# Designing a nanobody against an Enterococcus DUF7736 protein

The surface this nanobody covers combines helices, loops and the tail end of the target, a DUF7736 domain-containing protein from Enterococcus. All structures and outcomes here come from structure prediction, and real binding may differ.

Target sequence: MTDQEKVIFSAYTSIYISSNISAMHEYIESKIKRTLFSHELIDPEVQKEIREKVSSDYNKIDVTERKKVERALYE

Starting nanobody: QVQLQESGGGLVQAGGSLRLSCAASRSVPLIVAWNWYRQPPGMQRELVATIKRRGRTNYADSVKGRFTISRDRARNTVYLQMNSLKPEDTGVYYCNARDVNSVLTNGDGYWGQGTQVTVSS

Structure prediction before any mutation:
Amino acid sequence: MTDQEKVIFSAYTSIYISSNISAMHEYIESKIKRTLFSHELIDPEVQKEIREKVSSDYNKIDVTERKKVERALYE
Amino acid sequence: QVQLQESGGGLVQAGGSLRLSCAASRSVPLIVAWNWYRQPPGMQRELVATIKRRGRTNYADSVKGRFTISRDRARNTVYLQMNSLKPEDTGVYYCNARDVNSVLTNGDGYWGQGTQVTVSS
Repeated sequence: MTDQEKVIFSAYTSIYISSNISAMHEYIESKIKRTLFSHELIDPEVQKEIREKVSSDYNKIDVTERKKVERALYE
Repeated sequence: QVQLQESGGGLVQAGGSLRLSCAASRSVPLIVAWNWYRQPPGMQRELVATIKRRGRTNYADSVKGRFTISRDRARNTVYLQMNSLKPEDTGVYYCNARDVNSVLTNGDGYWGQGTQVTVSS
């Protein structure tokens, strides 16, 4: 999983596996087409918007690696 | 570098109890599982207990009902409570922590240096 894929995964799941918070912030803003404030990241409606805008990129992550990390985080 | 440090080992009579502790020297990355392994004299290292970040636990059959793994999130510490100790529980006990990166790479994660447990008959 590349550094950019870790950013995409973190944005989709709201569980941060990337150490680059600035890159994640910029990526999310590029997808939702607006400025994102840090307090919005815990808002369920904003989280839903982010998931919808990011889902295409999320689904392109190698399914084997994605499922490994998902299982580790949600078990 | 993150280092794990075990403590609480020692010499104990059969039937006795010990509590092992495992603490990180620094902040650790997101950890998804903590493990206790042991290496008996002249034998291969074996998994003893696991606790997942969401709290699910698993144990080796040889220790079920006698050993309990637990986590203190406030102290960032993992424990192994060992009751009804037997001579066959003798060995070096290692704490292991797996982060997301070790899951992706099938790597070992972080290890402590080990603590000796000796159970006399």

Residues are numbered sequentially along each chain, not by an antibody scheme. At the start, the binder's three variable loops, CDR1 to CDR3, share the site. In CDR1, Leu30 and Val32 rest on the target's helical Leu73 and Ala72. CDR2 meets target residues Leu73 to Glu75, while CDR3 reaches Met1, Lys6, Ile17 and the helix bearing Glu65, Lys68, Val69 and Ala72.

Each round mutates the binder and is compared with the reference, the best design so far.

## Round 1

Problem: What do L30R in CDR1 and K52L in CDR2 do?

Solution: Predicted binding is much weaker, and the reference stays. No reliable pose emerges. Binder Leu30 had packed against target Leu73, and Lys52 had formed a salt bridge with target Glu75. Putting charge on a hydrophobic surface and removing a charge pair could each be costly.

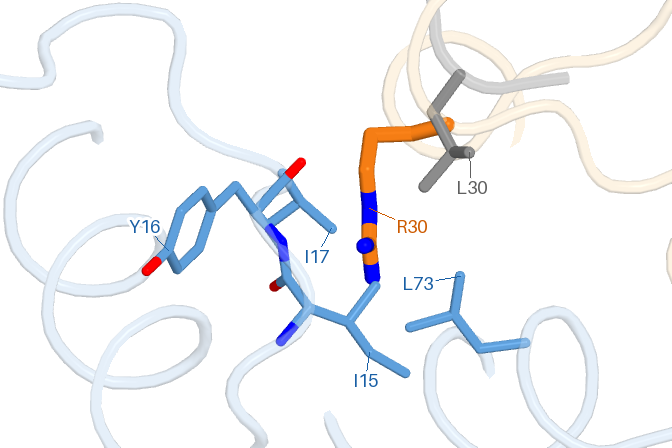
L30R, laid onto the earlier pose near target Ile15, Tyr16, Ile17 and Leu73, with the old side chain gray, the new one orange and target residues blue. These views use one predicted model apiece and draw its polar contacts as dashes; the text follows the consensus of the predictions, so the two can differ.

## Round 2

Problem: How does the binder fare with V28P in CDR1 and G107S in CDR3?

Solution: The modelled interface improves, and both mutations enter the reference. Neither position holds a lasting target contact before or after, and binder Asn106 loses its hydrogen bond to target Lys68. Contacts do not explain the gain, though both mutations may restrict loop flexibility.

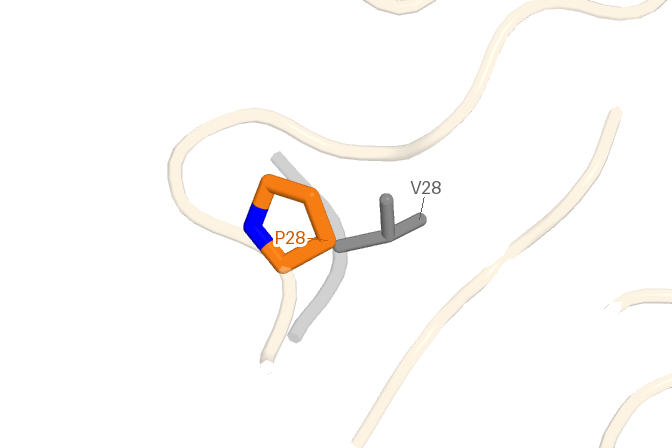
V28P, with no target residue near enough to draw.

## Round 3

Problem: What follows from L30R in CDR1 with N101I in CDR3?

Solution: Predicted affinity decreases sharply, so neither is kept. The variant has no dependable pose. In the reference, binder Leu30 skims target Ile15, Tyr16, Ile17 and Leu73, a largely nonpolar setting that may suit arginine poorly. Binder Asn101 hydrogen-bonds to target Lys6, which an isoleucine side chain cannot do.

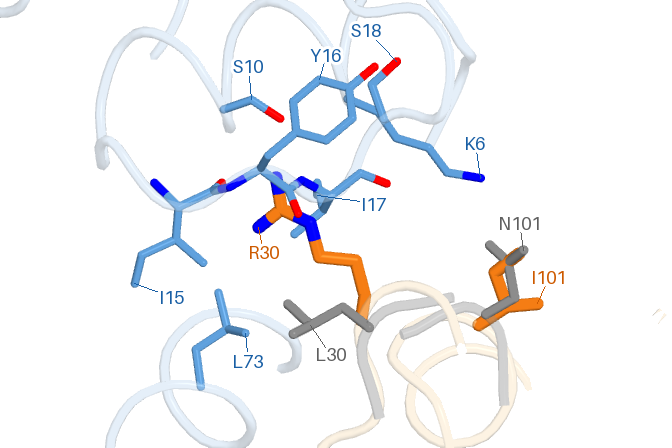
L30R and N101I, laid onto the earlier pose near target Lys6, Ile15, Ile17 and Leu73.

## Round 4

Problem: What is the effect of P29Q in CDR1 and R53Y in CDR2?

Solution: The variant is predicted to bind much more tightly and becomes the reference. Binder Gln29 packs against and hydrogen-bonds to target Lys6, where proline had no steady contact. Tyr53 gives up arginine's hydrogen bond to the target's Leu73 backbone but covers both Ile15 and Leu73, a hydrophobic patch suited to a ring.

CDR1 also pairs backbone to backbone with a target loop, binder Pro28 with Ser19 and Leu30 with Ile17, and Leu30 packs on Ile17. These gains apparently outweigh losing the Lys52 salt bridge and Arg54 packing with target Glu75. The credit cannot be divided between the mutations.

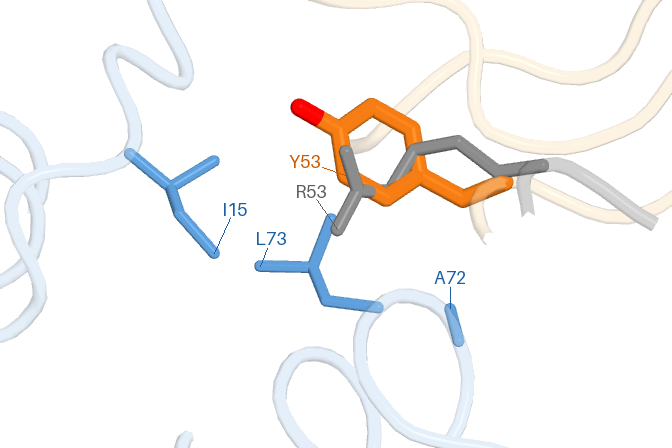
R53Y beside target Ile15, Ala72 and Leu73.

## Round 5

Problem: What happens with P28F in CDR1 and L104I in CDR3?

Solution: Predicted binding is weaker, and both are dropped. Binder Ile104 keeps leucine's packing on target Met1, Glu65 and Val69, and its backbone gains a hydrogen bond to Lys68. CDR1, however, loses its hydrogen bonds to target Ser19, Lys6 and Ile17, along with the Ile17 packing. Pro28 may help shape that loop.

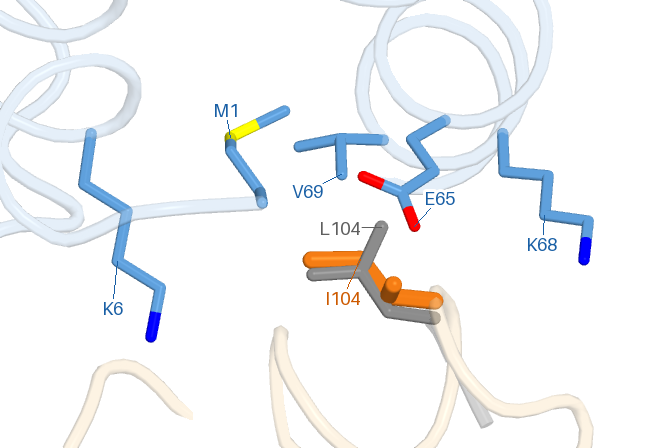
L104I among target Met1, Lys6, Glu65, Lys68 and Val69.

## Round 6

Problem: What if P28V and Q29P restore the starting CDR1?

Solution: The modelled interface deteriorates, leaving the reference in place. Binder positions 28 and 29 disengage from target Ser19 and Lys6, and Leu30 loses its backbone bond and packing with target Ile17. Since Tyr53 is still present, it appears insufficient to seat CDR1 by itself.

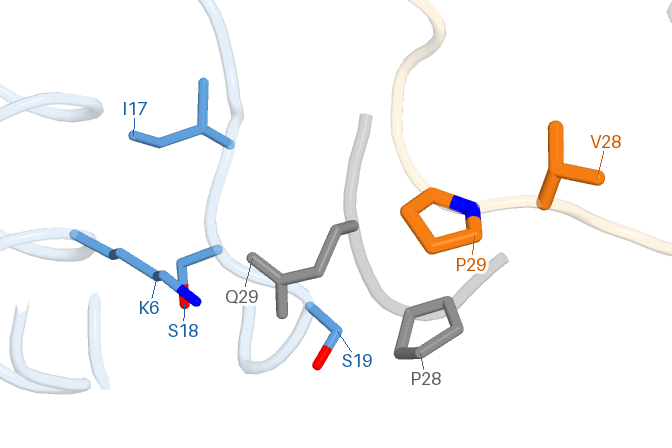
P28V and Q29P near target Lys6, Ile17, Ser18 and Ser19.

## Round 7

Problem: How do L30K in CDR1 and R54F in CDR2 compare with the reference?

Solution: The pair is computed to be strongly unfavorable and is discarded. Binder Lys30 only grazes target Tyr16 and Ile17, and the backbone pairing with Ile17 and Ser19 disappears. Phe54 trades arginine's hydrogen bond to the target's Leu73 backbone for packing across Ile15, Leu73 and Tyr74. Binder Val32 also reaches Leu73, but the added hydrophobic contact does not seem to compensate.

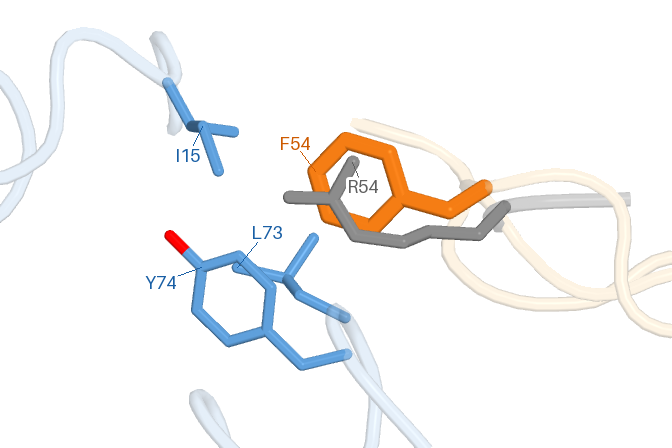
R54F beside target Ile15, Leu73 and Tyr74.

## Round 8

Problem: What comes of V100L and N101L, both in CDR3?

Solution: This binder is predicted to bind far more weakly, and the reference holds. Its Leu100 packs on target Ile17 and Val69 as valine did, but Leu101 cannot replace asparagine's hydrogen bond to Lys6. Binder Lys52 gains contact with target Glu75, while CDR1 loses its hold on Ile17 and Ser19. The two loops may depend on each other, since both meet Ile17 and Lys6.

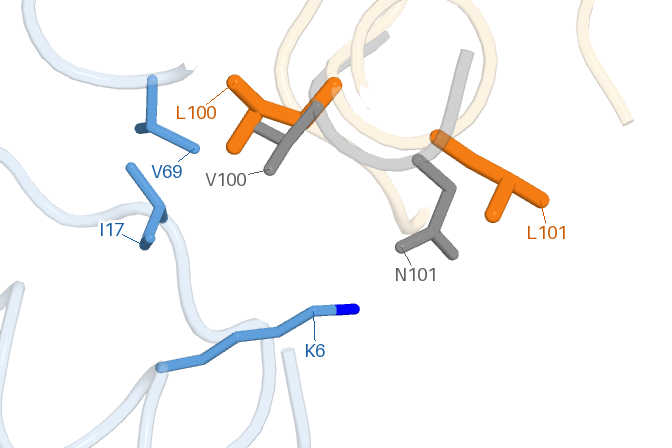
V100L and N101L near target Lys6, Ile17 and Val69.

## Round 9

Problem: Where do L30Q in CDR1 and R54L in CDR2 lead?

Solution: Predicted affinity decreases, and neither mutation stays. Binder Gln30 merely brushes the target, and the backbone bonds to Ile17 and Ser19 go. Leu54 packs on target Leu73 and Tyr74 but lacks arginine's hydrogen bond. Fresh packing of binder Val32 on Leu73 and Arg56 on Glu75 apparently falls short of replacing the CDR1 pairing.

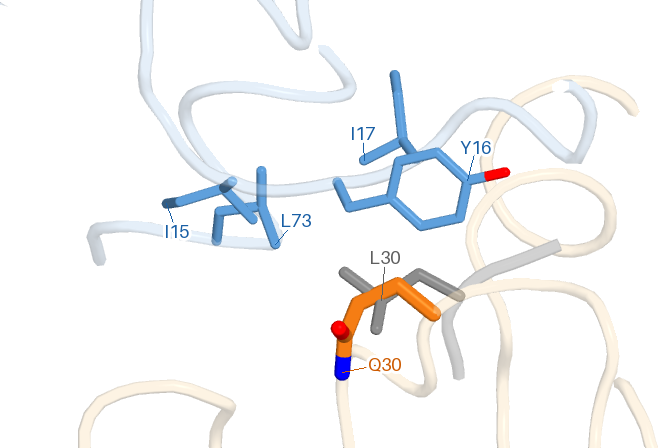
L30Q near target Ile15, Tyr16, Ile17 and Leu73.

## Round 10

Problem: What results from L30K in CDR1 with Y53F in CDR2?

Solution: The variant is predicted to bind more weakly and is set aside. Binder Phe53 covers target Ile15 and Leu73 just as tyrosine did. Lys30 still packs on target Ile17, but a hydrogen bond to the Tyr16 backbone replaces the backbone pairing with Ile17. That exchange may be the cost, though the missing tyrosine hydroxyl could also matter.

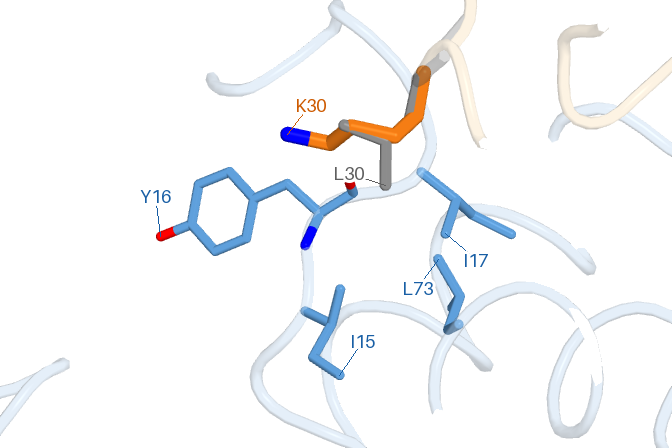
L30K near target Ile15, Tyr16, Ile17 and Leu73.

## Round 11

Problem: What do R56Y in CDR2 and L104W in CDR3 do?

Solution: The modelled interface deteriorates markedly, so the reference is unchanged. Binder position 56 hardly touches target Glu75 with either side chain. Trp104 retains leucine's packing, extends to target Ile61 and gains a hydrogen bond from its backbone to Lys68. The contacts do not account for so large a drop.

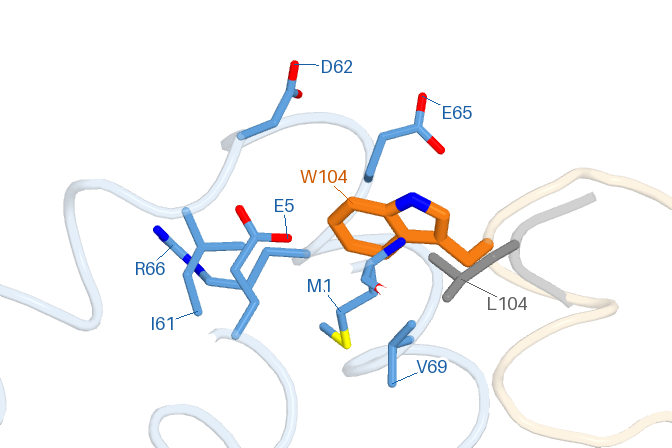
L104W among target Met1, Ile61, Glu65 and Val69.

## Round 12

Problem: How does the binder respond to R54I in CDR2 and N101W in CDR3?

Solution: Predicted binding is far weaker, and both are left behind. Binder Ile54 keeps the packing on target Tyr74 but loses the hydrogen bond to the Leu73 backbone. Trp101 finds no stable contact in place of asparagine's bond to target Lys6, and Leu30 loses its backbone bond to Ile17. Both mutations remove a polar partner, which plausibly explains the decline.

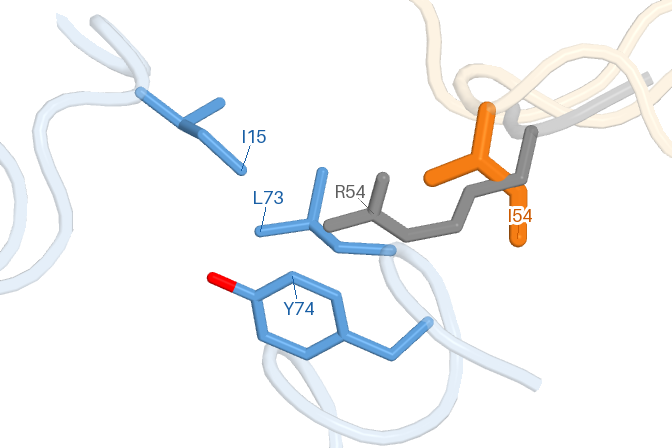
R54I beside target Ile15, Leu73 and Tyr74.

## Round 13

Problem: What changes with L30V in CDR1 and K52H in CDR2?

Solution: The combination is computed to be unfavorable and is not adopted. Binder Val30 still packs on target Ile17, but CDR1 loses its hydrogen bonds to Ile17, Ser19 and Lys6, and Leu104 leaves target Met1. Binder His52 and Arg56 now pack on Glu75, and Val32 on Leu73. Hydrophobicity at position 30 seems insufficient to preserve the pairing.

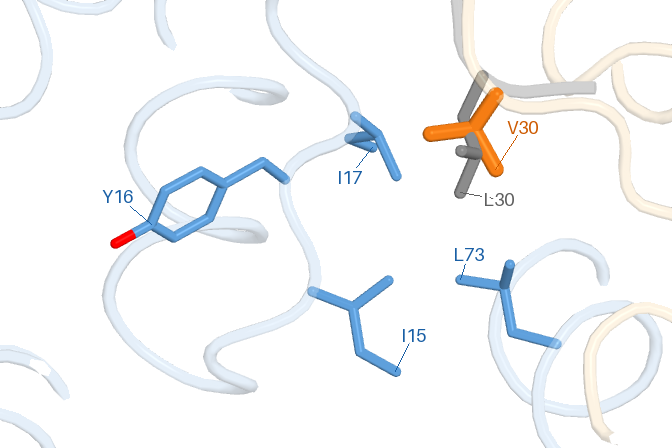
L30V near target Ile15, Tyr16, Ile17 and Leu73.

## Round 14

Problem: What follows from A33Q in CDR1 and R54S in CDR2?

Solution: Predicted affinity increases, making this the reference. Binder position 33 has no persistent target contact as either residue. Ser54 exchanges arginine's contacts with target Leu73 and Tyr74 for a hydrogen bond to the backbone of Glu75. A small polar side chain may fit the target's chain end well, although Gln33 could contribute indirectly.

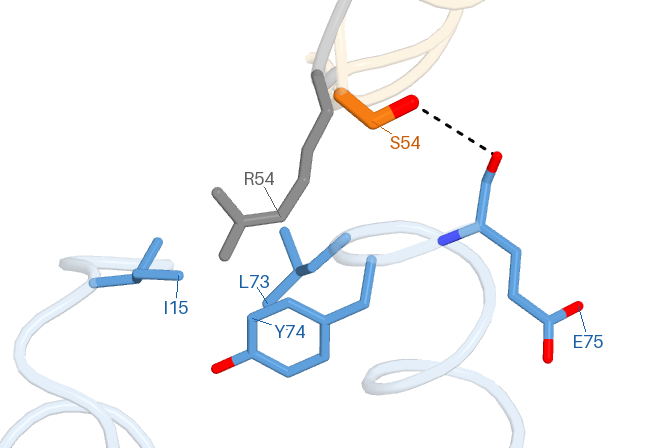
R54S near target Ile15, Leu73, Tyr74 and Glu75.

## Round 15

Problem: What is the effect of S54N in CDR2 and L104Y in CDR3?

Solution: Predicted binding is weaker, so the reference stands. Binder Asn54 hydrogen-bonds to the backbone of target Tyr74 instead of Glu75. Tyr104 keeps leucine's packing, reaches target Lys6 and bonds to the Met1 backbone, while binder Pro28 loses one of its backbone links to Ser19. The larger side chains may shift the binder, but the cause is uncertain.

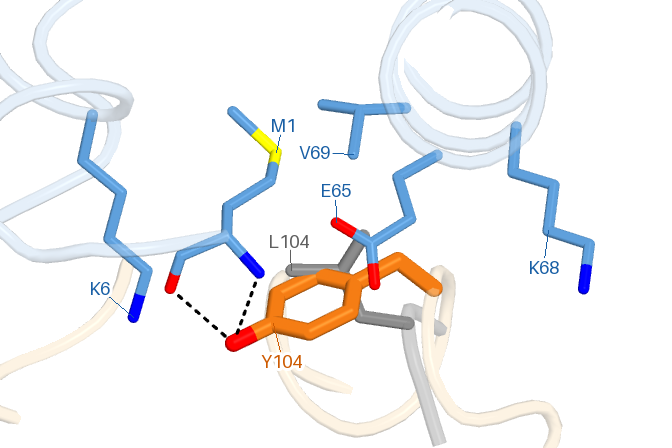
L104Y among target Met1, Lys6, Glu65, Lys68 and Val69.

## Round 16

Problem: How do V32N in CDR1 and Y53L in CDR2 fare?

Solution: Predicted affinity decreases steeply, and neither is retained. The binder cannot be placed with confidence. Its Val32 had packed on target Ala72, and Tyr53 on Ile15 and Leu73. A polar amide and the loss of a broad ring could both weaken coverage of this hydrophobic patch.

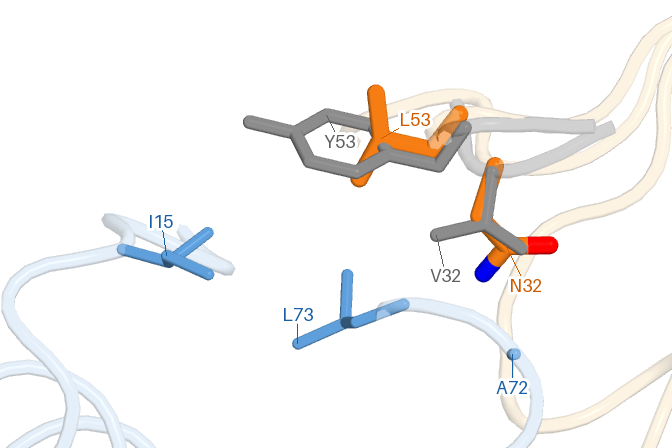
V32N and Y53L, laid onto the earlier pose near target Ile15, Ala72 and Leu73.

## Round 17

Problem: What happens with L30M in CDR1 and Y53R in CDR2?

Solution: The modelled interface deteriorates, and the reference remains. Binder Met30 preserves the backbone bond and packing with target Ile17 and adds Ile15. Arg53 packs on target Leu73 and bonds to its backbone, but leaves Ile15. With the Ile17 pairing intact, losing the aromatic ring is the likelier cause, though it is not isolated.

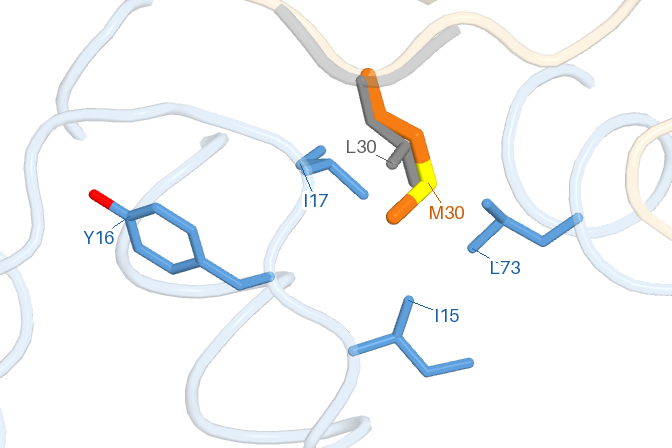
L30M near target Ile15, Tyr16, Ile17 and Leu73.

## Round 18

Problem: What comes of L30I in CDR1 with Y53R in CDR2?

Solution: The variant is predicted to bind much more weakly and is not kept. Binder Ile30 only skims target Ile15, Tyr16 and Leu73, and CDR1 loses its hydrogen bonds to Ile17, Ser19 and Lys6. Arg53 bonds to the target's Leu73 backbone without packing there. Round 17 also has Arg53, so isoleucine appears to suit position 30 less than methionine, perhaps because it branches next to the backbone, as valine does.

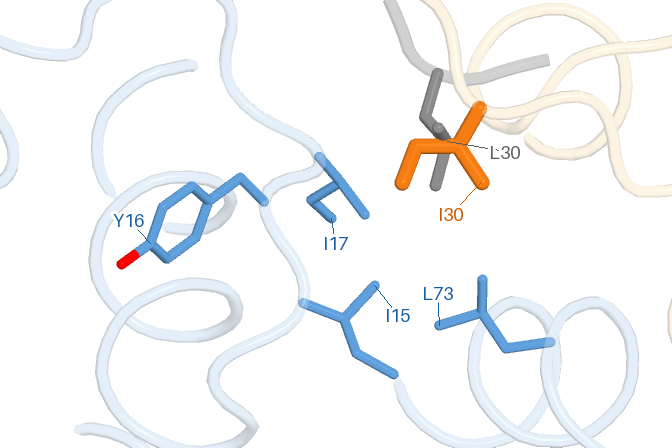
L30I near target Ile15, Tyr16, Ile17 and Leu73.

## The final design

The best design comes from round 14 and carries V28P, P29Q, A33Q, R53Y, R54S and G107S. Its interface is modelled with confidence, and its predicted binding is far stronger than at the start.

Final nanobody: QVQLQESGGGLVQAGGSLRLSCAASRSPQLIVQWNWYRQPPGMQRELVATIKYSGRTNYADSVKGRFTISRDRARNTVYLQMNSLKPEDTGVYYCNARDVNSVLTNSDGYWGQGTQVTVSS

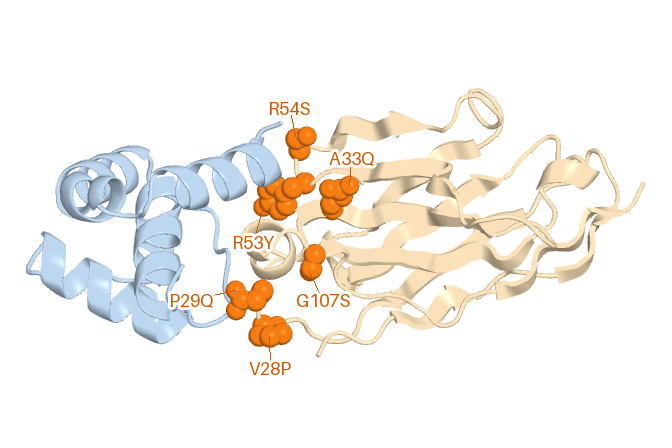
The whole final complex, with the target pale blue, the binder pale orange and side chains that differ from the start as orange spheres.

## What this target wants

Mutations come in pairs, so these preferences are inferences. The predictions favor a CDR1 that pairs its backbone with target Ile17 and Ser19, using proline at binder position 28, glutamine at 29 to meet Lys6, and leucine at 30. Among the replacements for Leu30, only methionine preserves the Ile17 backbone bond.

They also favor nonpolar cover over the target's hydrophobic surface: binder Tyr53 on Ile15 and Leu73, Val32 and Val103 on Ala72, Val100 on Ile17 and Val69, and Leu104 on Met1, Glu65 and Val69. Compact polar side chains suit the remaining contacts, with binder Asn101 bonding to target Lys6 and Ser54 to the Glu75 backbone.

The predictions argue against charged, polar or beta-branched residues at binder position 30, hydrophobic residues at 54 or 101, and aromatic bulk at 104. Extra packing is generally not favored when it comes at the expense of the CDR1 backbone pairing.